Biochemist: The target is a tRNA/helicase-type OB-fold nucleic acid binding protein from Methanococcus voltae.

Target sequence: MGEFMIRYVAYKIKPEEFLNNEISNKALNLDGKYIHRVRILGKVSNITQEGVKTFQVNDVIVKDFENISENKFEEGDLIDVIGRIGIYNDERYVSIEVISNKSKNAEKWTMLREKEIEETRKYVNDEGNQSYNRDEYQESEFSGSGNSGDGFGDMENEALEELFGELDAKDNVLDVIRNNNEIGYYDILDLVEISEEELDGILEELIDNSEIYEPKPRVYREM

Starting minibinder: SLLRRVKDKVIELKSQGYSAGEVEEKAMDFTEEGVKREGLTEEVWFRLMFVVSDVSDFLLTRR

Folding the sequences together gives this model.
Amino acid sequence: MGEFMIRYVAYKIKPEEFLNNEISNKALNLDGKYIHRVRILGKVSNITQEGVKTFQVNDVIVKDFENISENKFEEGDLIDVIGRIGIYNDERYVSIEVISNKSKNAEKWTMLREKEIEETRKYVNDEGNQSYNRDEYQESEFSGSGNSGDGFGDMENEALEELFGELDAKDNVLDVIRNNNEIGYYDILDLVEISEEELDGILEELIDNSEIYEPKPRVYREM
Amino acid sequence: SLLRRVKDKVIELKSQGYSAGEVEEKAMDFTEEGVKREGLTEEVWFRLMFVVSDVSDFLLTRR
């Protein structure tokens, strides 16, 4: 029994990074990170079907063992592929798991991918970039918290909500107030990790919308 | 907020059984329409789409 079956988010890379970096034990070494699953955006070329369907995405060889790429693209289309790294006869390739045709909004998807890669690389050289990232977020269990989604019914929806919730301070403040029945200003500030200016604005908005009220100075409750 | 509506849209599309690629395309259209309607900037659009792309990747690799 393995310790866990956590699946990692595919690492977004440029096609040339796949081609030009070392691969050992089916892992790409990119600046000291060992990457097993990649996400690559590029143009389709050299489609062949002699046995396993094979094509290129900006010169990256992609193999389709599961026949998921049928009728998904034509030569020259912009596609986004997710897959695991493989090697056959000393030839590196991506074993495709997911494919999406991005030709409709090709310019926007291209600009988005470039910015995503740029943003990701800002944090790769941080000394704090260790196992506390998204993998720990995925592994933090929801079974101990009381916030189960009744109609949703599965862990996937809970993980999605938690991921999105970290980006919305207003919902976090409201949840803190809701979960504590009655709570003081500075306790909220410690729990949500935002500035006083931001918290002041959020609390004013929540009061104005009749979602909370202030029974005593600097103490808040849900309506 | 538009971020919350984008989140809700992604969850809705997932529950309707759309594939992850279909979810991404529909979420992009929804996000762009929302950014235009509210007069928001291209930078806001990029940040919203970063979240959509990460969520989609999460959904895809879990299946």

Where do they meet?

Structural biologist: Binder helices 2 and 3 lie against the target helix carrying Lys108, Trp109 and Leu112, and reach target strand residues Arg39, Ile82 and Val98. Binder helices 1 and 3 also meet a helix around target Phe164. All structures and binding effects here are computed predictions, not experimental results. Replaced residues are the binder's, and their contact partners are the target's.

Biochemist: We'll compare each mutant with the template, the best design so far. What does S53Y do?

Structural biologist: Ser53, in helix 3, hydrogen-bonds to Lys12, Glu116 and, through its backbone, Arg39. The mutant is predicted to bind more weakly. Tyrosine trades those bonds for packing and a bond to Arg113, probably a poor exchange in this polar spot.

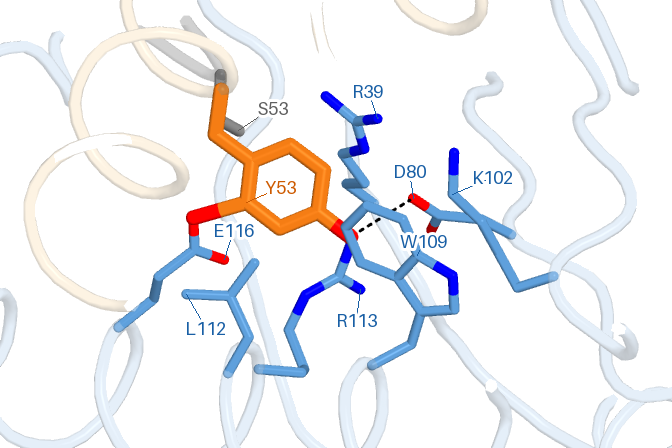
S53Y near target Arg39, Arg113 and Glu116, with the old side chain gray, the new one orange and target residues blue. Dashes in these pictures mark polar contacts in a single prediction; a bond that most other predictions lack is treated as absent in the text.

Biochemist: And G21Q, in helix 2?

Structural biologist: Gly21 only grazes Ser100. Predicted binding stays about the same. Glutamine rests against Ser100 and bonds to the Asn101 backbone, but binder Glu25 loses its bond to Trp109, perhaps cancelling the gain.

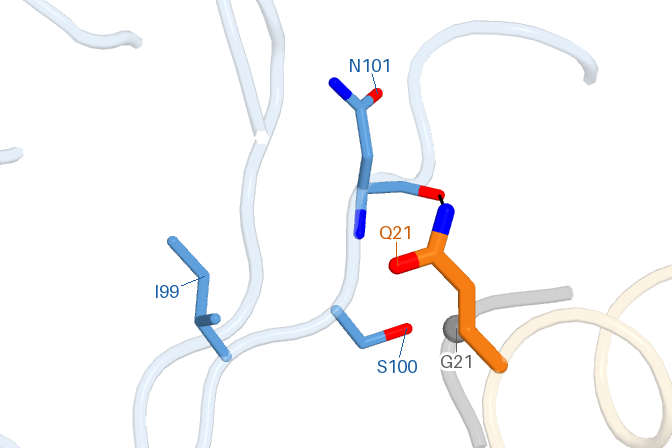
G21Q beside target Ile99, Ser100 and Asn101.

Biochemist: What about F46I?

Structural biologist: Phe46, in helix 3, lies against Met111, Leu112 and Lys115. This mutant is predicted to bind more tightly and becomes the template. Isoleucine keeps the same partners while the binder shifts, giving up contacts with Phe164. The smaller side chain may seat the helices better.

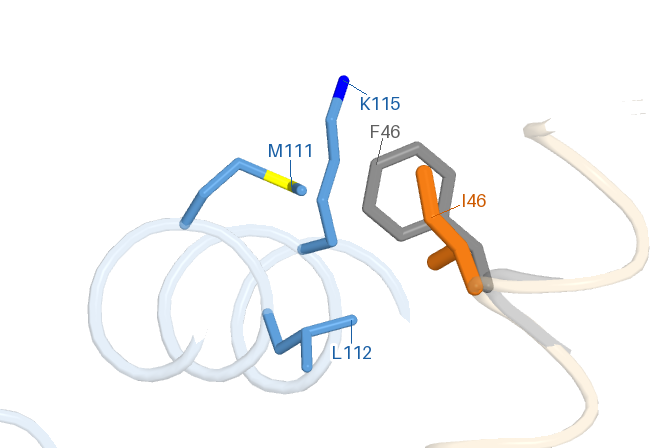
F46I against target Met111, Leu112 and Lys115.

Biochemist: Next, R62D?

Structural biologist: Arg62, in the binder's tail, has no lasting partner. The prediction is essentially unchanged. Aspartate finds no partner either, which probably explains why reversing the charge is tolerated.

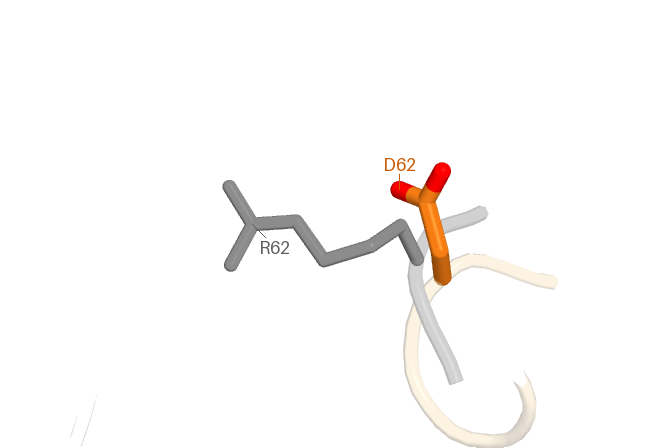
R62D, with no target residue near enough to draw.

Biochemist: How does R47L fare?

Structural biologist: Arg47, in helix 3, forms a salt bridge with Glu119. Modelled binding holds level. Leucine touches Leu160 instead, and binder Lys7 pairs with Glu161, so the changes may balance.

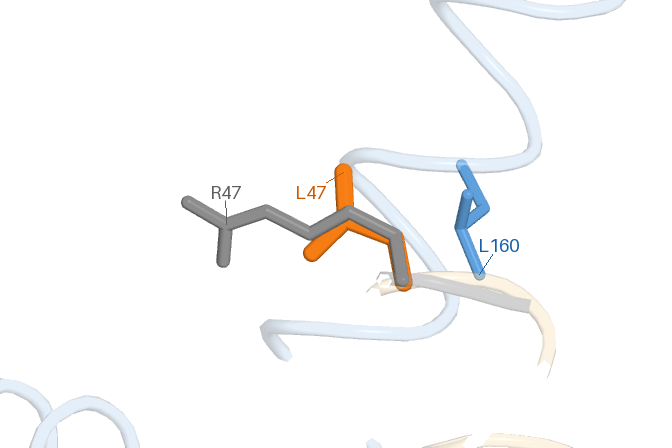
R47L beside target Leu160.

Biochemist: And M28E?

Structural biologist: Met28, in helix 2, nestles among Asn105, Lys108 and Trp109. The mutant is predicted to bind about as well. Glutamate touches Trp109 and pairs with Lys102, but the binder sits differently, so the two residues need not be interchangeable in the original arrangement.

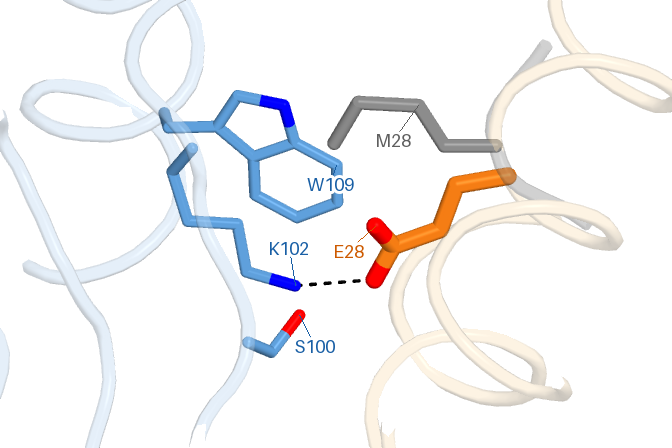
M28E near target Ser100, Lys102 and Trp109.

Biochemist: What happens with D57G?

Structural biologist: Asp57, in helix 3, brushes Ala10, Arg39 and Ile82. Tighter binding is predicted, and D57G joins F46I in the template. Glycine makes little contact itself, but binder Leu60 now meets Val98. Removing a carboxylate with no firm partner may let this end settle against the target's strands.

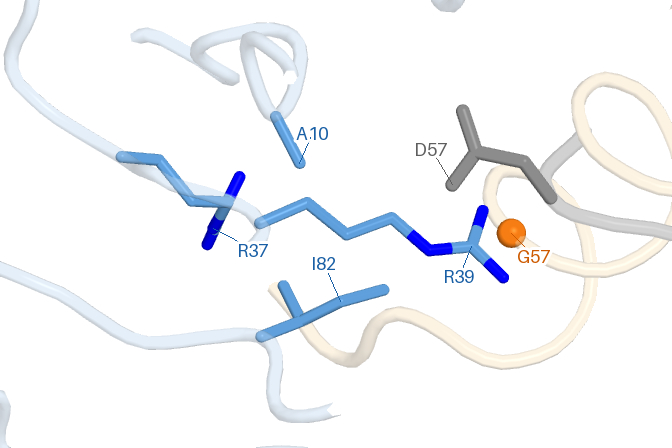
D57G near target Ala10, Arg39 and Ile82.

Biochemist: And E24W, in helix 2?

Structural biologist: Glu24, though close to acidic Asp80, forms salt bridges with Arg39 and Lys102, bonds to Ser100 and leans on Trp109. The mutant is predicted to bind far more weakly. No reliable bound arrangement emerges, plausibly because a bulky neutral ring cannot replace the charge pairing.

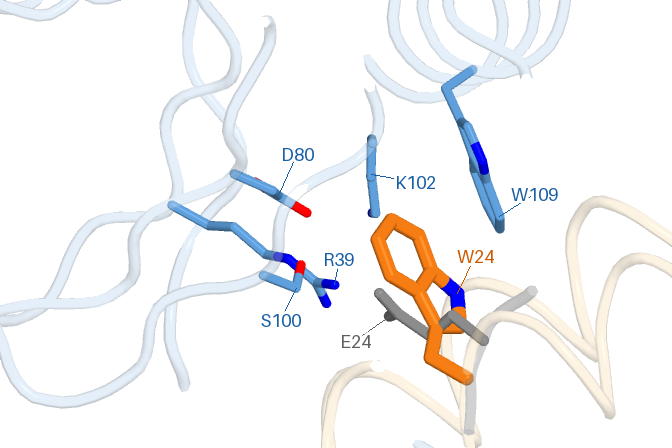
E24W overlaid on the template's pose, near target Arg39, Asp80 and Lys102.

Biochemist: What does S53W do?

Structural biologist: Ser53 still hydrogen-bonds to Lys12, Arg39 and Glu116. Far weaker binding is predicted. Tryptophan presses against Lys12 and the helix from Trp109 to Glu116 without those bonds, apparently crowding charged groups that need polar partners.

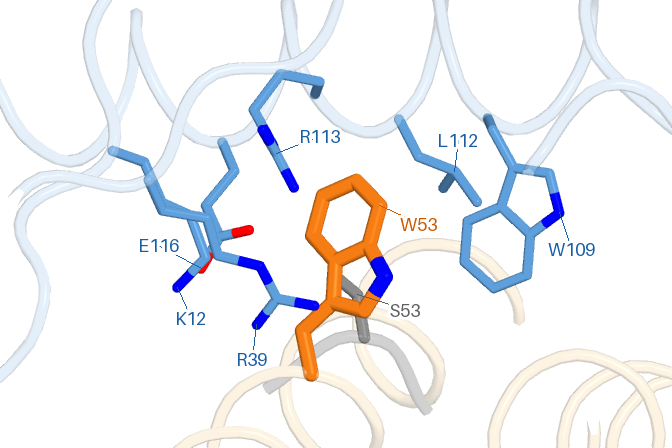
S53W among target Lys12, Trp109, Leu112 and Glu116.

Biochemist: And S53T?

Structural biologist: It replaces the same serine, with the same bonds. This mutant is predicted to bind more tightly, so the template takes on S53T. Threonine keeps the bonds to Lys12 and Glu116 and the backbone bond to Arg39, while binder Phe58 and Leu59 gain contact with Leu160. Unlike the aromatic rings, it seems small enough to preserve the polar network.

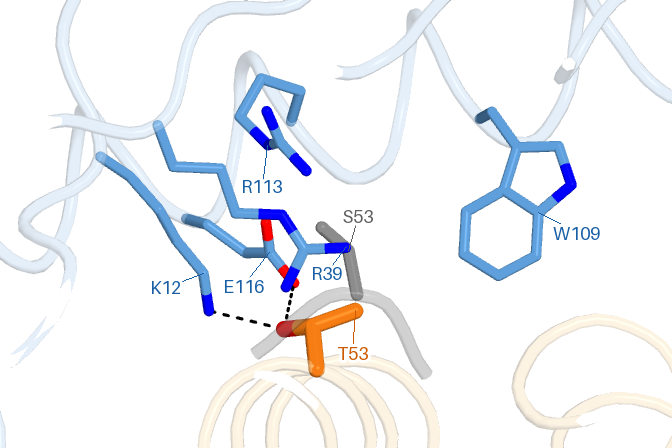
S53T among target Lys12, Arg39 and Glu116.

Biochemist: How about V55W?

Structural biologist: Val55, in helix 3, sits against Leu160 and Phe164. Predicted binding weakens. Tryptophan retains only Phe164, and binder Asp54 and Phe58 lose their contacts with that patch, suggesting that the ring wedges it away.

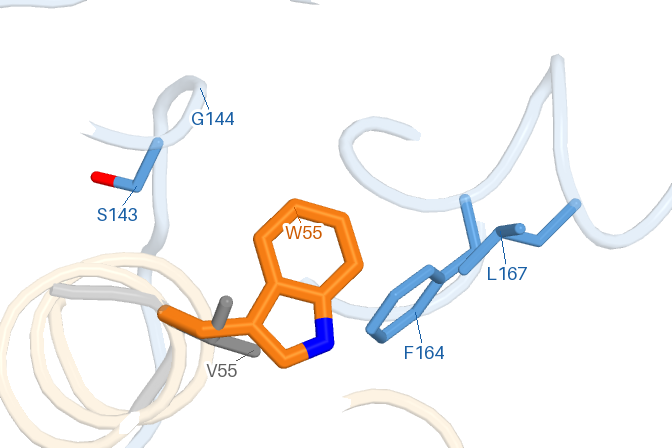
V55W near target Phe164 and Leu167.

Biochemist: And R63Y?

Structural biologist: Arg63, at the binder's tip, scarcely reaches Arg84. Computed binding hardly moves. Tyrosine lies on Met5 and Arg7, but contacts between presumably mobile chain ends may be worth little.

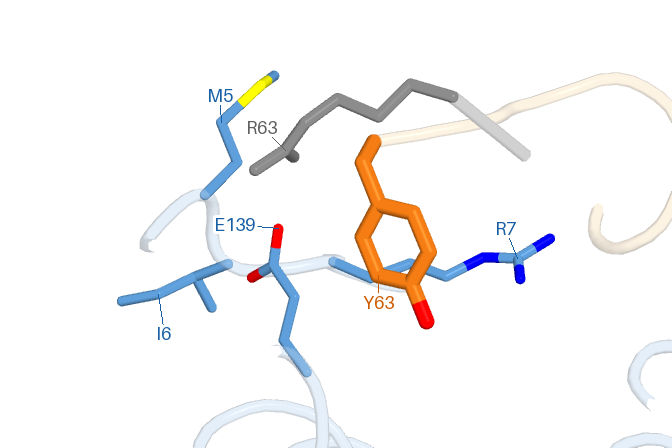
R63Y beside target Met5, Ile6 and Arg7.

Biochemist: What about E32D?

Structural biologist: Glu32, in helix 2, forms a salt bridge with Lys108. The mutant is predicted to bind far more weakly. Aspartate keeps the bridge, but binder Phe58 loses Arg7 and binder Asp54 loses Phe164. Its shorter reach or poorer helix propensity may be responsible, though the contacts don't fully explain so large a drop.

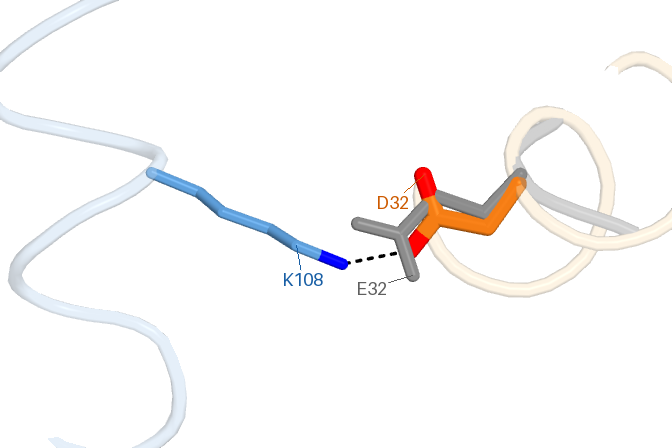
E32D beside target Lys108.

Biochemist: Next, V51G?

Structural biologist: Val51, in helix 3, has no consistent target contact in this template. The prediction is for weaker binding. Glycine skims Phe164, and contacts elsewhere are both gained and lost, giving no clear explanation. It may loosen the binder's own helix.

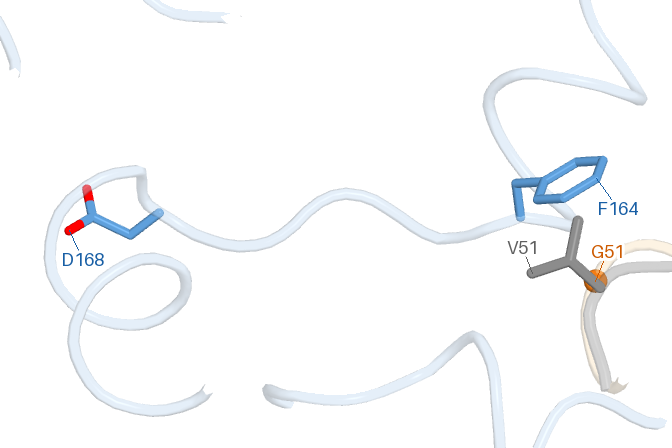
V51G near target Phe164 and Asp168.

Biochemist: And L60F?

Structural biologist: Leu60, at the end of helix 3, rests on Val98. With phenylalanine the binder is predicted to bind more tightly, and L60F enters the template. The ring stays on Val98, perhaps covering that hydrophobic surface more fully. The backbone of binder Gly21 gains a bond to Ser100, although binder Thr53 loses its bond to Glu116.

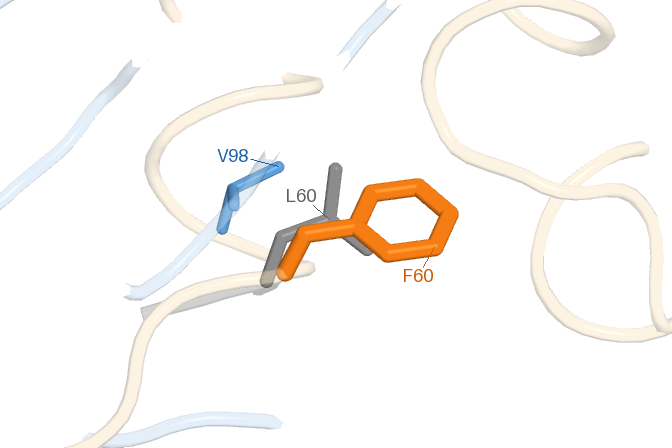
L60F against target Val98.

Biochemist: What does E24Y do?

Structural biologist: Glu24 still pairs with Arg39 and Lys102 and touches Trp109. Predicted binding is far weaker. As with tryptophan, the binder cannot be placed with confidence, which again suggests that the negative charge matters here.

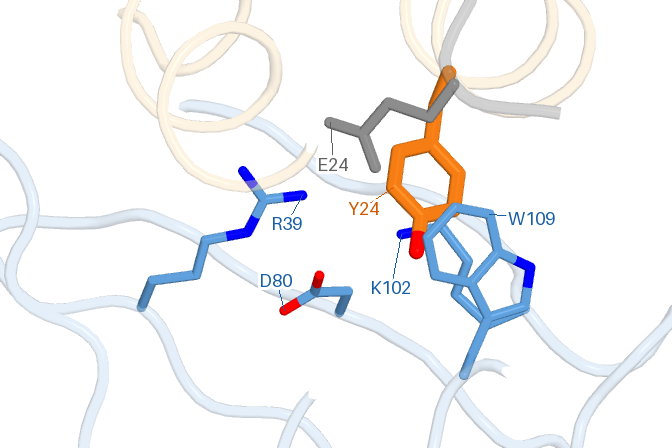
E24Y overlaid on the template's pose, near target Arg39, Lys102 and Trp109.

Biochemist: How does F58Y fare?

Structural biologist: Phe58, in helix 3, contacts Arg7 and Leu160, and its backbone bonds to Arg7. The mutant is expected to bind about equally well. Tyrosine keeps the Arg7 interactions but lets go of Leu160, so its hydroxyl appears to bring no net benefit.

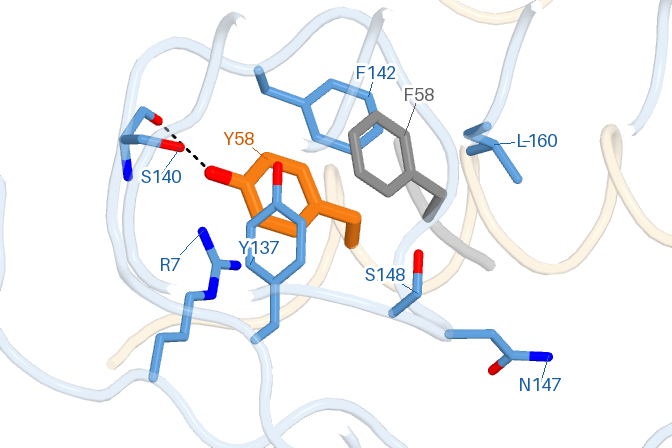
F58Y near target Arg7, Asn147 and Leu160.

Biochemist: And M28W?

Structural biologist: Met28 still lies among Asn105, Lys108 and Trp109. This mutant is predicted to bind more weakly. Tryptophan leaves Asn105 and reaches Leu112, which binder Trp45 and Ile46 then no longer touch. The ring probably competes with helix 3 for that surface, which the smaller glutamate does not reach.

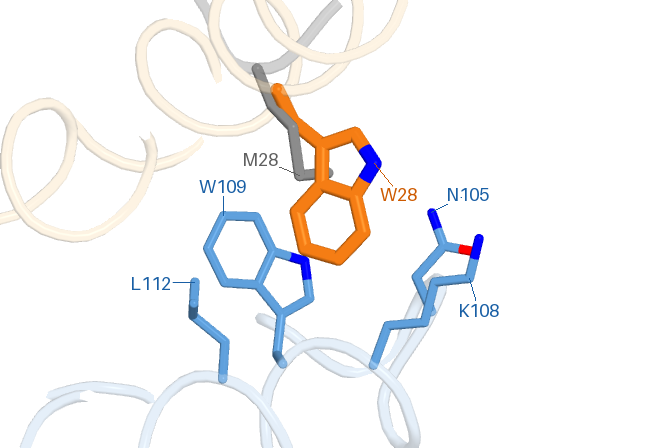
M28W among target Asn105, Lys108, Trp109 and Leu112.

Biochemist: Which design comes out best overall?

Structural biologist: The one carrying F46I/S53T/D57G/L60F. It is predicted to bind far more tightly than the start, with a confidently modelled interface.

Its sequence: SLLRRVKDKVIELKSQGYSAGEVEEKAMDFTEEGVKREGLTEEVWIRLMFVVTDVSGFLFTRR

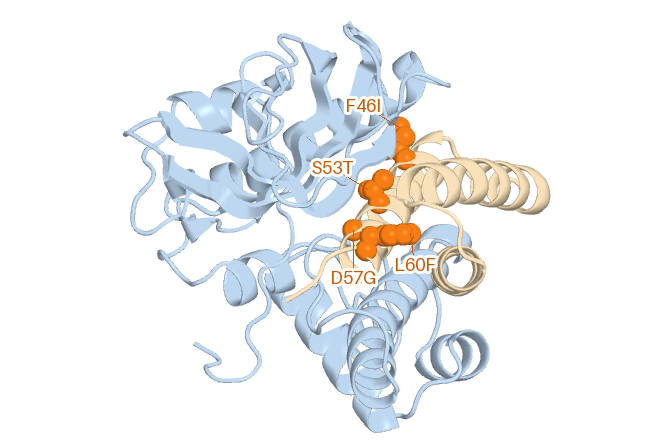
The final complex, with the target pale blue, the binder pale orange and the side chains that differ from the start as orange spheres.

Biochemist: So what does this target want from a binder?

Structural biologist: On binder helix 2, the predictions favor Glu24 pairing with target Arg39 and Lys102, and Glu32, rather than the shorter aspartate, reaching target Lys108. On helix 3 they favor compact, hydrophobic Ile46 against target Met111 and Leu112; small, polar Thr53 beside target Lys12; glycine over aspartate at 57; and aromatic Phe60 on target Val98.

They disfavor aromatic rings at binder positions 24 and 53, tryptophan at 28 or 55, and glycine at 51. The replacements tried at 21, 47, 58, 62 and 63 make little predicted difference. Overall, the predictions favor keeping the charge pairs and hydrogen bonds while sizing hydrophobic side chains to the room available.